# Mutating a nanobody against glutaredoxin

Our target was glutaredoxin from Halolactibacillus: MMRRGSELVLYTRPLCGDCQQAKAYLNDLNIAYKQKNVEDHQQVEAELVTITGSKIVPAFVFYKKGLFGNSKVTKTFIGFHTNKKVIDARLSDLKNN

The starting nanobody, numbered sequentially rather than by an antibody scheme, was: QVQLVESGGGLVQAGGSLRLSCTASGRISDIDAMAWFRQAPGKEREFLATVRWGTGNTYYMDSVKGRFTISRDKGKNTVYLQMDSLKPEDTAVYYCTAIKLSRGFKFYWGQGTQVTVSS

Modelled complex:
Amino acid sequence: MMRRGSELVLYTRPLCGDCQQAKAYLNDLNIAYKQKNVEDHQQVEAELVTITGSKIVPAFVFYKKGLFGNSKVTKTFIGFHTNKKVIDARLSDLKNN
Amino acid sequence: QVQLVESGGGLVQAGGSLRLSCTASGRISDIDAMAWFRQAPGKEREFLATVRWGTGNTYYMDSVKGRFTISRDKGKNTVYLQMDSLKPEDTAVYYCTAIKLSRGFKFYWGQGTQVTVSS
Repeated sequence: MMRRGSELVLYTRPLCGDCQQAKAYLNDLNIAYKQKNVEDHQQVEAELVTITGSKIVPAFVFYKKGLFGNSKVTKTFIGFHTNKKVIDARLSDLKNN
Repeated sequence: QVQLVESGGGLVQAGGSLRLSCTASGRISDIDAMAWFRQAPGKEREFLATVRWGTGNTYYMDSVKGRFTISRDKGKNTVYLQMDSLKPEDTAVYYCTAIKLSRGFKFYWGQGTQVTVSS
């Protein structure tokens, strides 16, 4: 569905209403994504904080995967409802062509 | 690919201070952050603090905010953890990590250094 090499990771916590809404939104759009629950391992929270500077979820982290296993964070959004318009626009761009 | 050597652990009285150091070597040009974790007996590893290698921006978990300070010296490829106002609950093995985001979130770990805080 998205451009070749583009990937999305969604960071979540249990009992997070915005996280449930973010998952439903992505599922309704048939967007492939990886979910990482920050309460599964302390390393997941360290990932989130290293990437975004914040422990706030849901966090949308977009990647471009290159050759030989290299990947690069291309965009992050912290929070779903506050960023919905810009997330929509990014997903539309990545689905084009 | 990355070797990490921690030092500075030891025995200290409650209320005291220690400074931990961790020097990185090997393939280190693409490290994005370094961090400190700890593991007390019978508990899971706990994330404490991280510093972005390029910017110096720091983040602290609530359990250590205000008492611990993470810093780095890029010239020495070294990260530090200044630990003040130590409590017996801080007794643990402290681990340094190096984090590479470009490699699918690879964490590289040191061997750990023991910190023991006596009452």

Every structure and outcome here came from computing and comparing predictions, not from measurement.

## 1. Phenylalanine 107 to lysine

The first mutation, phenylalanine 107 to lysine in CDR3, came out far behind in the prediction. Phe107 had rested against Gln43, Ala46 and Glu47 on a target helix, and the mutant could not be placed reliably. Even with a glutamate nearby, a flexible, positive chain was apparently no substitute for the broad ring.

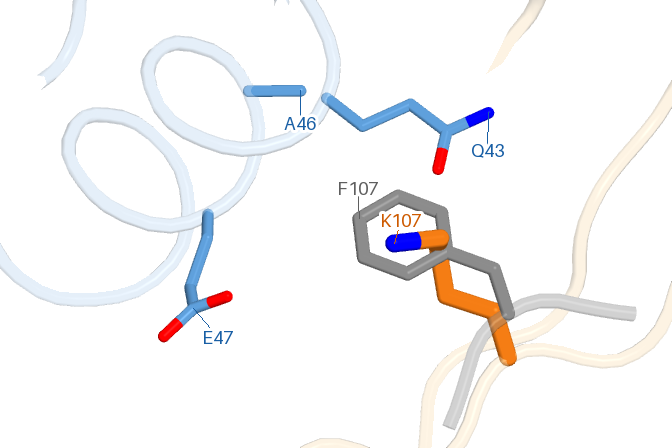
Phenylalanine 107 (gray) to lysine (orange), with the target's Gln43, Ala46 and Glu47 in blue. In every panel, a dashed line is a polar contact in that particular model; the discussion ignores those that don't recur across predictions.

## 2. Threonine 50 to tyrosine

Changing threonine 50 to tyrosine in CDR2 was predicted to impair binding severely. Both chains have a Thr50, and the nanobody's lay just within reach of the target's Val49 and Thr50. With tyrosine, no convincing complex emerged, perhaps because the ring crowded the helix.

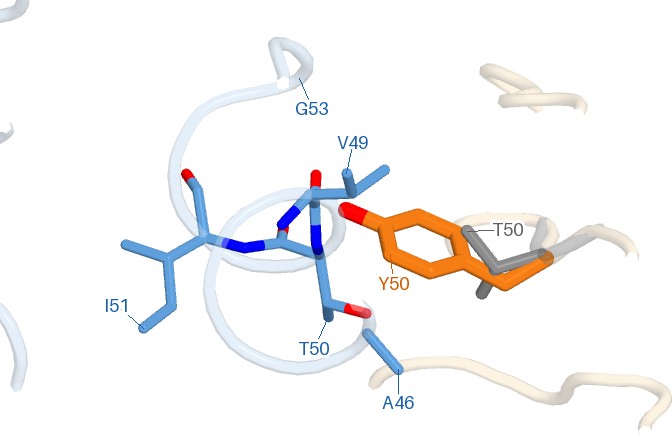
Threonine 50 to tyrosine, overlaid on the parent's pose, near the target's Ala46, Val49, Thr50, Ile51 and Gly53.

## 3. Isoleucine 99 to asparagine

In CDR3, isoleucine 99 to asparagine brought a large predicted loss. Ile99 had only grazed the target's Thr50, yet the mutant had no dependable binding pose. So faint a contact explained little, but isoleucine's shape may have supported the loop itself.

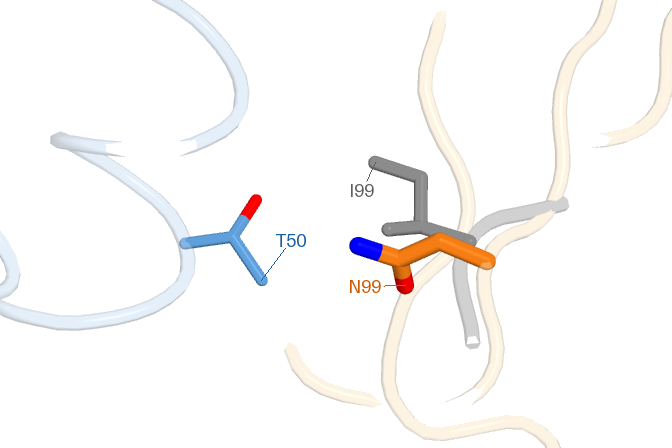
Isoleucine 99 to asparagine, overlaid on the parent's pose, beside the target's Thr50.

## 4. Tyrosine 59 to leucine

Tyrosine 59 to leucine, in CDR2, was computed to be unfavorable. Tyrosine had leaned on the target's Val49. Leucine kept that contact and reached Ser54 and Lys55 in the adjoining loop, while the nanobody's Met61 also met Lys55. Touching more residues did not help, possibly because a flat ring fitted this surface better.

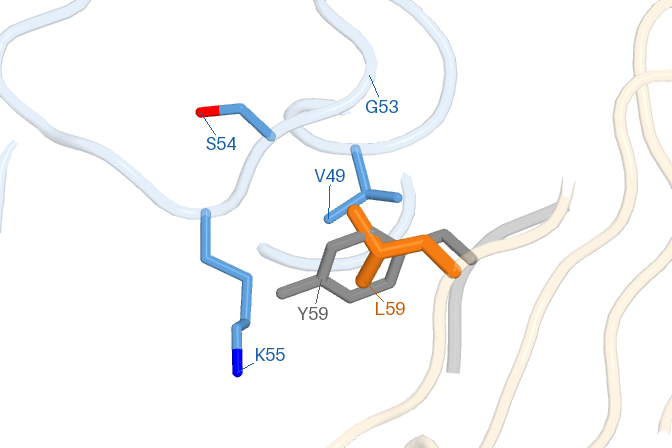
Tyrosine 59 to leucine, with the target's Val49, Gly53, Ser54 and Lys55.

## 5. Serine 102 to threonine

With serine 102 to threonine in CDR3, predicted binding was essentially unchanged. Serine had brushed Ser71 on a target strand, and threonine formed a backbone-to-backbone hydrogen bond with it. That bond brought no evident advantage, and the starting design remained the parent.

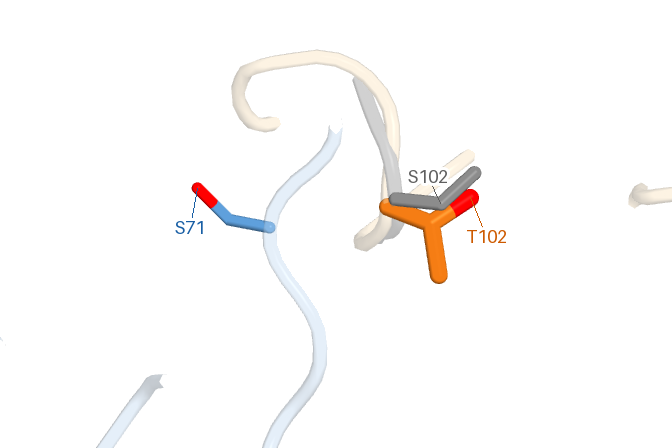
Serine 102 to threonine, beside the target's Ser71.

## 6. Alanine 33 to serine

Alanine 33 to serine, in CDR1, sharply reduced predicted binding. Alanine had made only glancing contact with the target's Thr50, but adding a single oxygen left the complex uncertain. One reading is that the hydroxyl entered a tight space where it lacked a hydrogen-bonding partner.

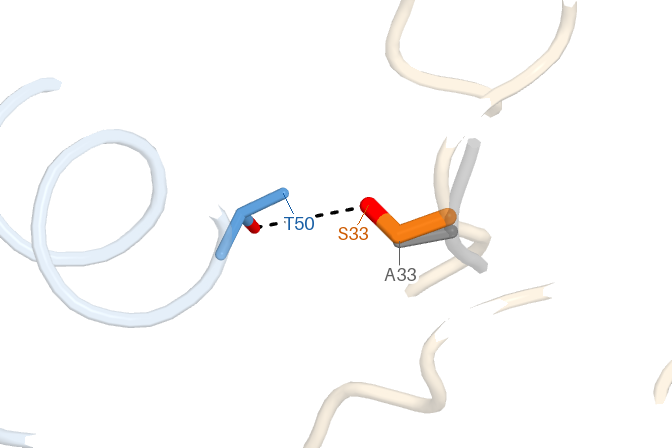
Alanine 33 to serine, beside the target's Thr50.

## 7. Arginine 52 to histidine

The CDR2 mutation arginine 52 to histidine came out level in the prediction and was not kept. Arginine had lain against the target's Thr50 and hydrogen-bonded to its backbone, whereas histidine hardly reached it. The nanobody's Phe47 also left the target's Val49. New contacts may have compensated: Tyr59 met the target's Lys55, and Leu101 made a backbone hydrogen bond to its Ser71.

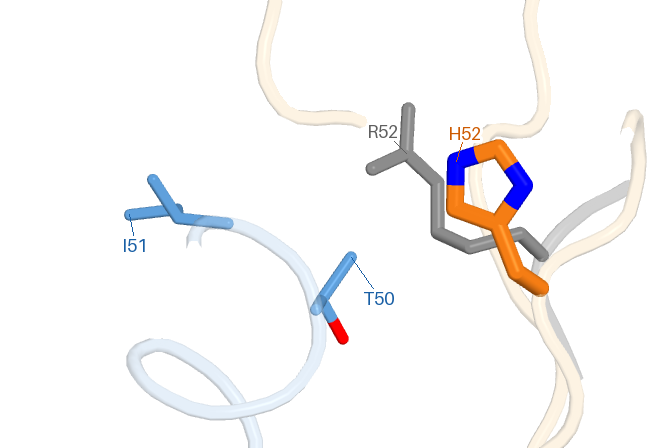
Arginine 52 to histidine, with the target's Thr50 and Ile51.

## 8. Serine 102 to arginine

Serine 102 to arginine gave neither a predicted gain nor a loss, so serine stayed. Like threonine, arginine turned a light touch on the target's Ser71 into a hydrogen bond between backbones. That such different residues behaved alike suggested that this side chain mattered little.

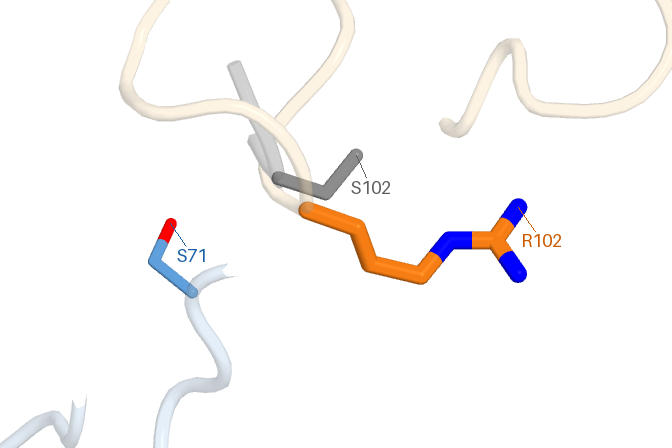
Serine 102 to arginine, beside the target's Ser71.

## 9. Glycine 104 to aspartate

Glycine 104 to aspartate, in CDR3, was predicted to improve binding. Glycine had no steady partner, but aspartate formed a salt bridge with Lys34 on a target strand, a plausible source of the gain.

The effects spread further. The two Thr50 residues now packed together and shared a hydrogen bond, and Ser102 made a backbone hydrogen bond to the target's Tyr63. Meanwhile, Leu101 and Phe105 lost contact with the target's Ile51 and Tyr63, respectively. This mutant became the parent.

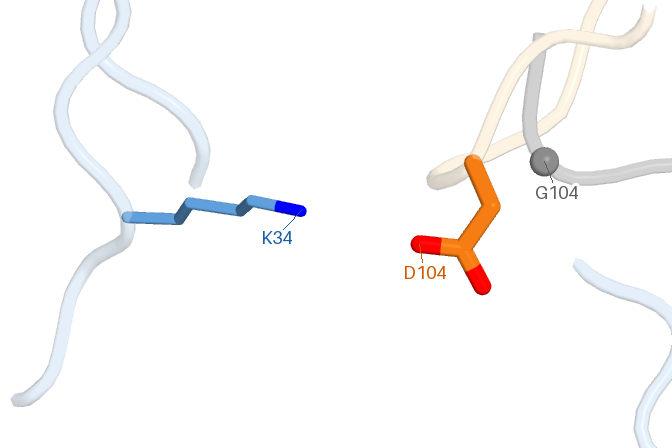
Glycine 104 to aspartate, with the target's Lys34.

## 10. Tyrosine 59 to phenylalanine

Predicted binding held steady with tyrosine 59 to phenylalanine. In this parent, tyrosine covered the target's Val49, Gly53 and Ser54. Phenylalanine added Lys55, while the framework's Phe47 and Met61 picked up the target's Glu45 and Lys55, respectively. Set beside the leucine result, this suggested that the ring mattered more than its hydroxyl. Tyrosine was retained.

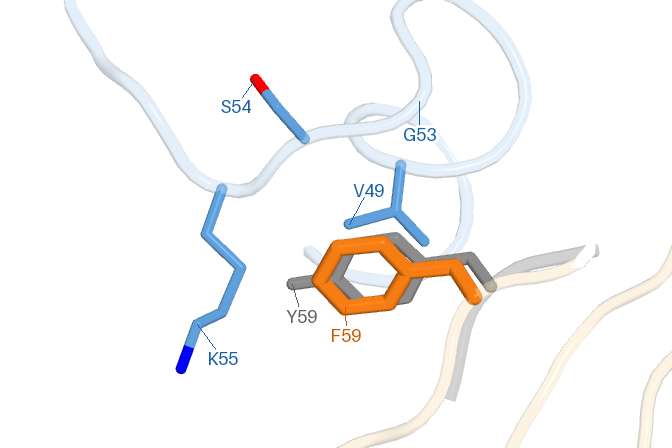
Tyrosine 59 to phenylalanine, with the target's Val49, Gly53, Ser54 and Lys55.

## 11. Leucine 101 to serine

Back in CDR3, leucine 101 to serine was computed to be strongly unfavorable. Leucine had pressed against the target's Thr50, whereas serine merely skimmed that residue and Ser71. The packing and hydrogen bond between the two Thr50 residues disappeared too, so leucine's nonpolar bulk probably helped seat the whole patch.

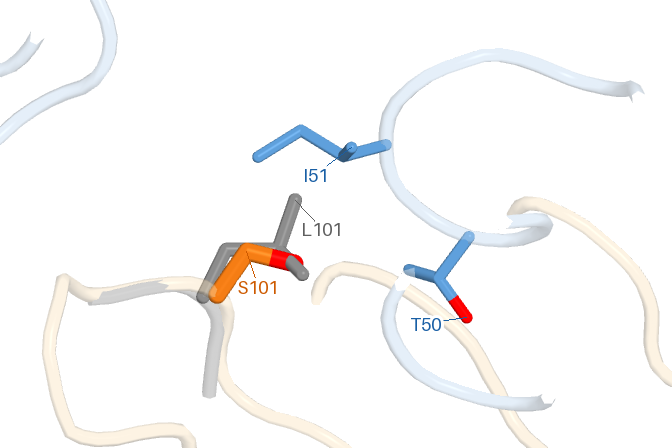
Leucine 101 to serine, with the target's Thr50 and Ile51.

## 12. Isoleucine 99 to proline

Isoleucine 99 to proline fell far behind the parent in the prediction. Isoleucine's contact with the target's Thr50 was marginal, but once again its replacement left no trustworthy pose. Proline restricts the backbone and lacks an amide hydrogen, so it may have distorted the base of CDR3.

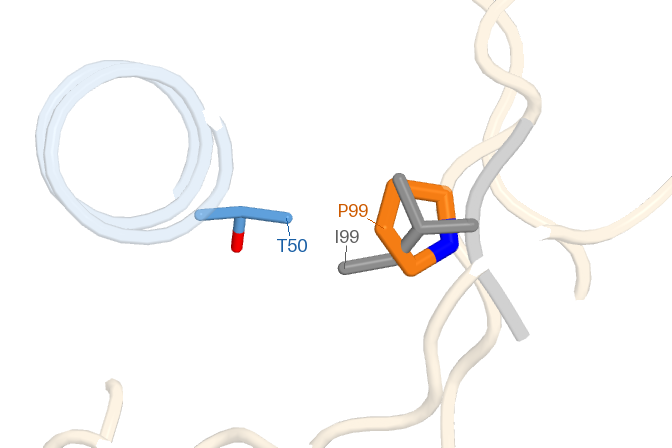
Isoleucine 99 to proline, overlaid on the parent's pose, beside the target's Thr50.

## 13. Arginine 103 to proline

Further along CDR3, arginine 103 to proline came out ahead in the prediction. Arginine had packed against the target's Glu7 and Tyr63 and formed a salt bridge with Glu7. Proline gave up the bridge, kept both packing contacts and gained a backbone hydrogen bond to the target's Lys36. Leu101 also reached the target's Ile51 and Val73.

Here, stiffening the backbone may have held the loop in a shape suited to the target's strands. Pro103 joined Asp104 in the parent.

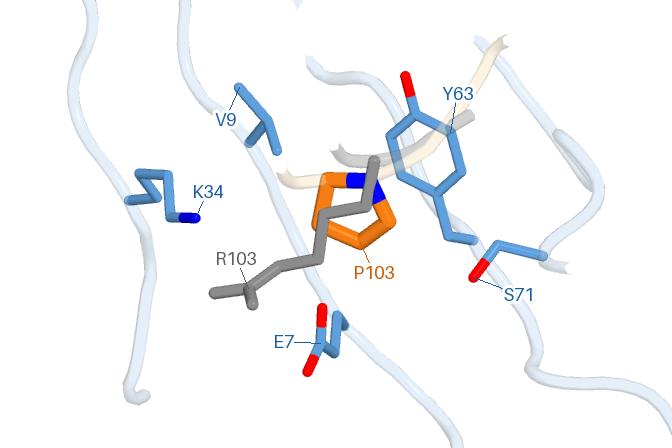
Arginine 103 to proline, with the target's Glu7, Val9, Lys34, Tyr63 and Ser71.

## 14. Isoleucine 99 to leucine

Isoleucine 99 to leucine produced a large predicted loss. Leucine actually made fuller contact with the target's Thr50, but other contacts shifted. Ser102 traded its hydrogen bond to the target's Tyr63 for bonding and packing with Ser71, while Tyr59 and Leu101 let go of the target's Lys55 and Val73, respectively. Leucine matches isoleucine in size and greasiness, so the position of the branch seemed to matter.

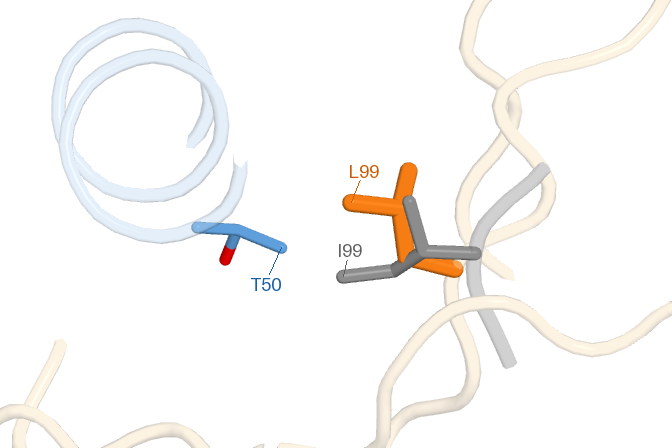
Isoleucine 99 to leucine, beside the target's Thr50.

## 15. Tyrosine 59 to leucine

Tyrosine 59 to leucine came up again, now alongside Pro103 and Asp104, and predicted binding was reduced. Leucine kept the target's Val49 and Gly53 but lost Lys55, and Leu101 slipped off the target's Val73. Leucine had now trailed in two backgrounds, strengthening the case for an aromatic ring.

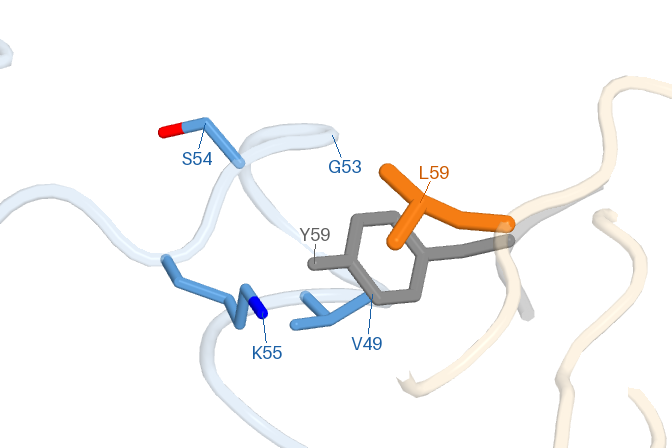
Tyrosine 59 to leucine, with the target's Val49, Gly53, Ser54 and Lys55.

## 16. Aspartate 104 to glutamine

Mutating aspartate 104 to glutamine was predicted to impair binding greatly. The salt bridge to the target's Lys34 dwindled to a faint contact, and Leu101 lost the target's Val73. Glutamine is polar but neutral and longer, so, like the comparison with glycine, this pointed to a well-placed negative charge.

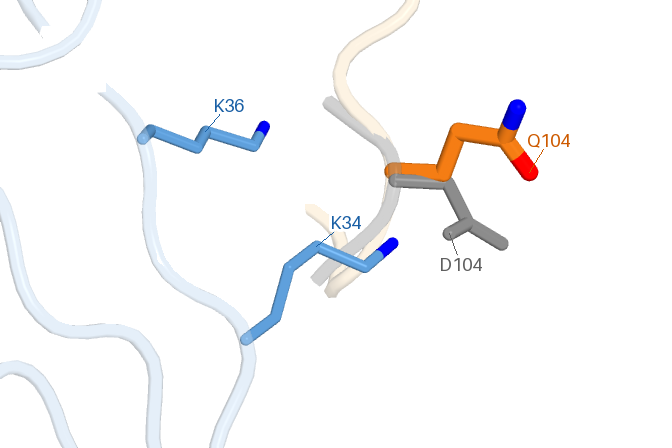
Aspartate 104 to glutamine, with the target's Lys34 and Lys36.

## 17. Aspartate 30 to arginine

In CDR1, aspartate 30 to arginine made no appreciable difference to predicted binding. Either residue only just reached the target's Asn70. The position was probably too peripheral for even a charge reversal to register, and the parent stood.

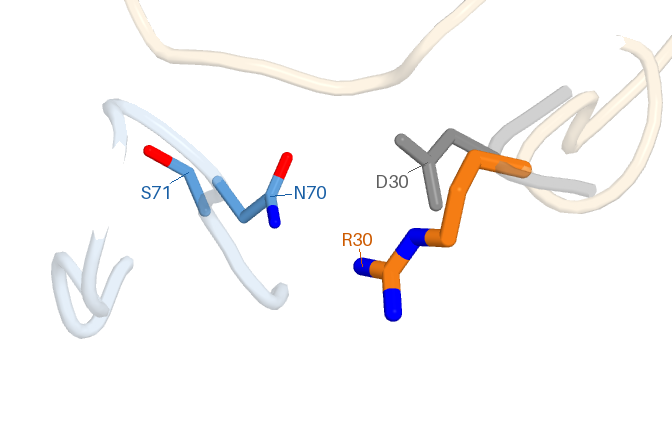
Aspartate 30 to arginine, near the target's Asn70 and Ser71.

## 18. Phenylalanine 105 to threonine

Phenylalanine 105 to threonine, in CDR3, delivered a large predicted gain. The ring had lain against the target's Glu47 and Ile51. Threonine gave up Ile51 but stayed against Glu47 and hydrogen-bonded to it, while Leu101 lost the target's Val73. A small hydrogen-bond donor plausibly suited that carboxylate better than a bulky hydrophobic ring did. Thr105 was carried forward.

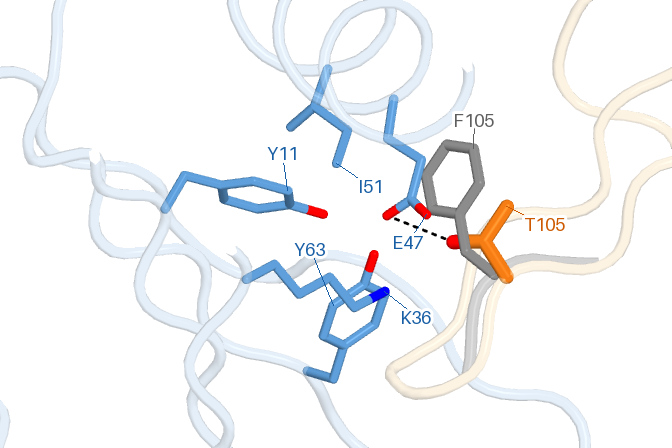
Phenylalanine 105 to threonine, with the target's Tyr11, Lys36, Glu47, Ile51 and Tyr63.

## 19. Threonine 50 to tyrosine

On this new parent, threonine 50 to tyrosine was computed to be unfavorable. This time the ring found a place against the target's Val49 and Thr50, swapping threonine's hydrogen bond to Thr50 for one to the Val49 backbone. However, Phe47, Arg52 and Met61 lost their packing against the target's Gln42, Thr50 and Glu45, respectively. Making room for tyrosine seemed to cost its neighbors their fit.

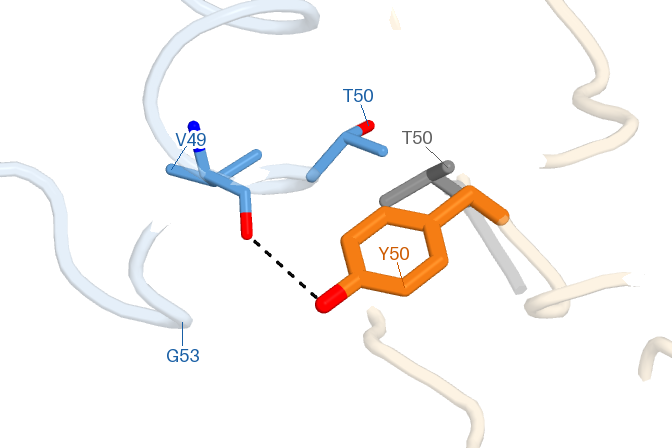
Threonine 50 to tyrosine, with the target's Val49, Thr50 and Gly53.

## The resulting design

The best design overall combined glycine 104 to aspartate, arginine 103 to proline and phenylalanine 105 to threonine. It came out far ahead of the start in the prediction, with a confidently modelled interface.

Its sequence was: QVQLVESGGGLVQAGGSLRLSCTASGRISDIDAMAWFRQAPGKEREFLATVRWGTGNTYYMDSVKGRFTISRDKGKNTVYLQMDSLKPEDTAVYYCTAIKLSPDTKFYWGQGTQVTVSS

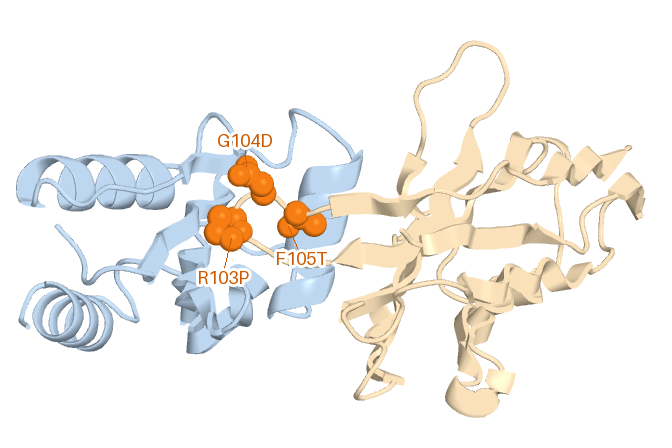
The final complex, with the target pale blue, the nanobody pale orange, and its Pro103, Asp104 and Thr105 side chains as orange spheres.

## What this target wanted from a binder

So what did the predictions favor? Along the target's helix from Gln42 to Ile51, they favored largely aromatic and nonpolar cover. This came from Phe107 and Leu101, together with the framework's Phe37, Phe47, Met61 and Trp109, although those framework positions were never varied. Beside the target's Val49 and Gly53, nanobody position 59 did best with a ring, either tyrosine or phenylalanine.

Around the target's Thr50, they favored an exact fit: the nanobody's small Ala33, its compact, hydrogen-bonding Thr50, and isoleucine at position 99. Further along CDR3, they favored a rigid Pro103 against the target's Glu7 and Tyr63, an acidic Asp104 facing its Lys34, and a small, polar Thr105 bonding to its Glu47. Nanobody positions 30, 52 and 102 tolerated the replacements tried.

The changes to avoid, by these predictions, were polar replacements at nanobody positions 33, 101 and 107, a bulky ring at 50, and loss of the ring at 59 or the charge at 104. The same went for every replacement tried for Ile99, a reminder that a residue with almost no target contact could still be hard to replace.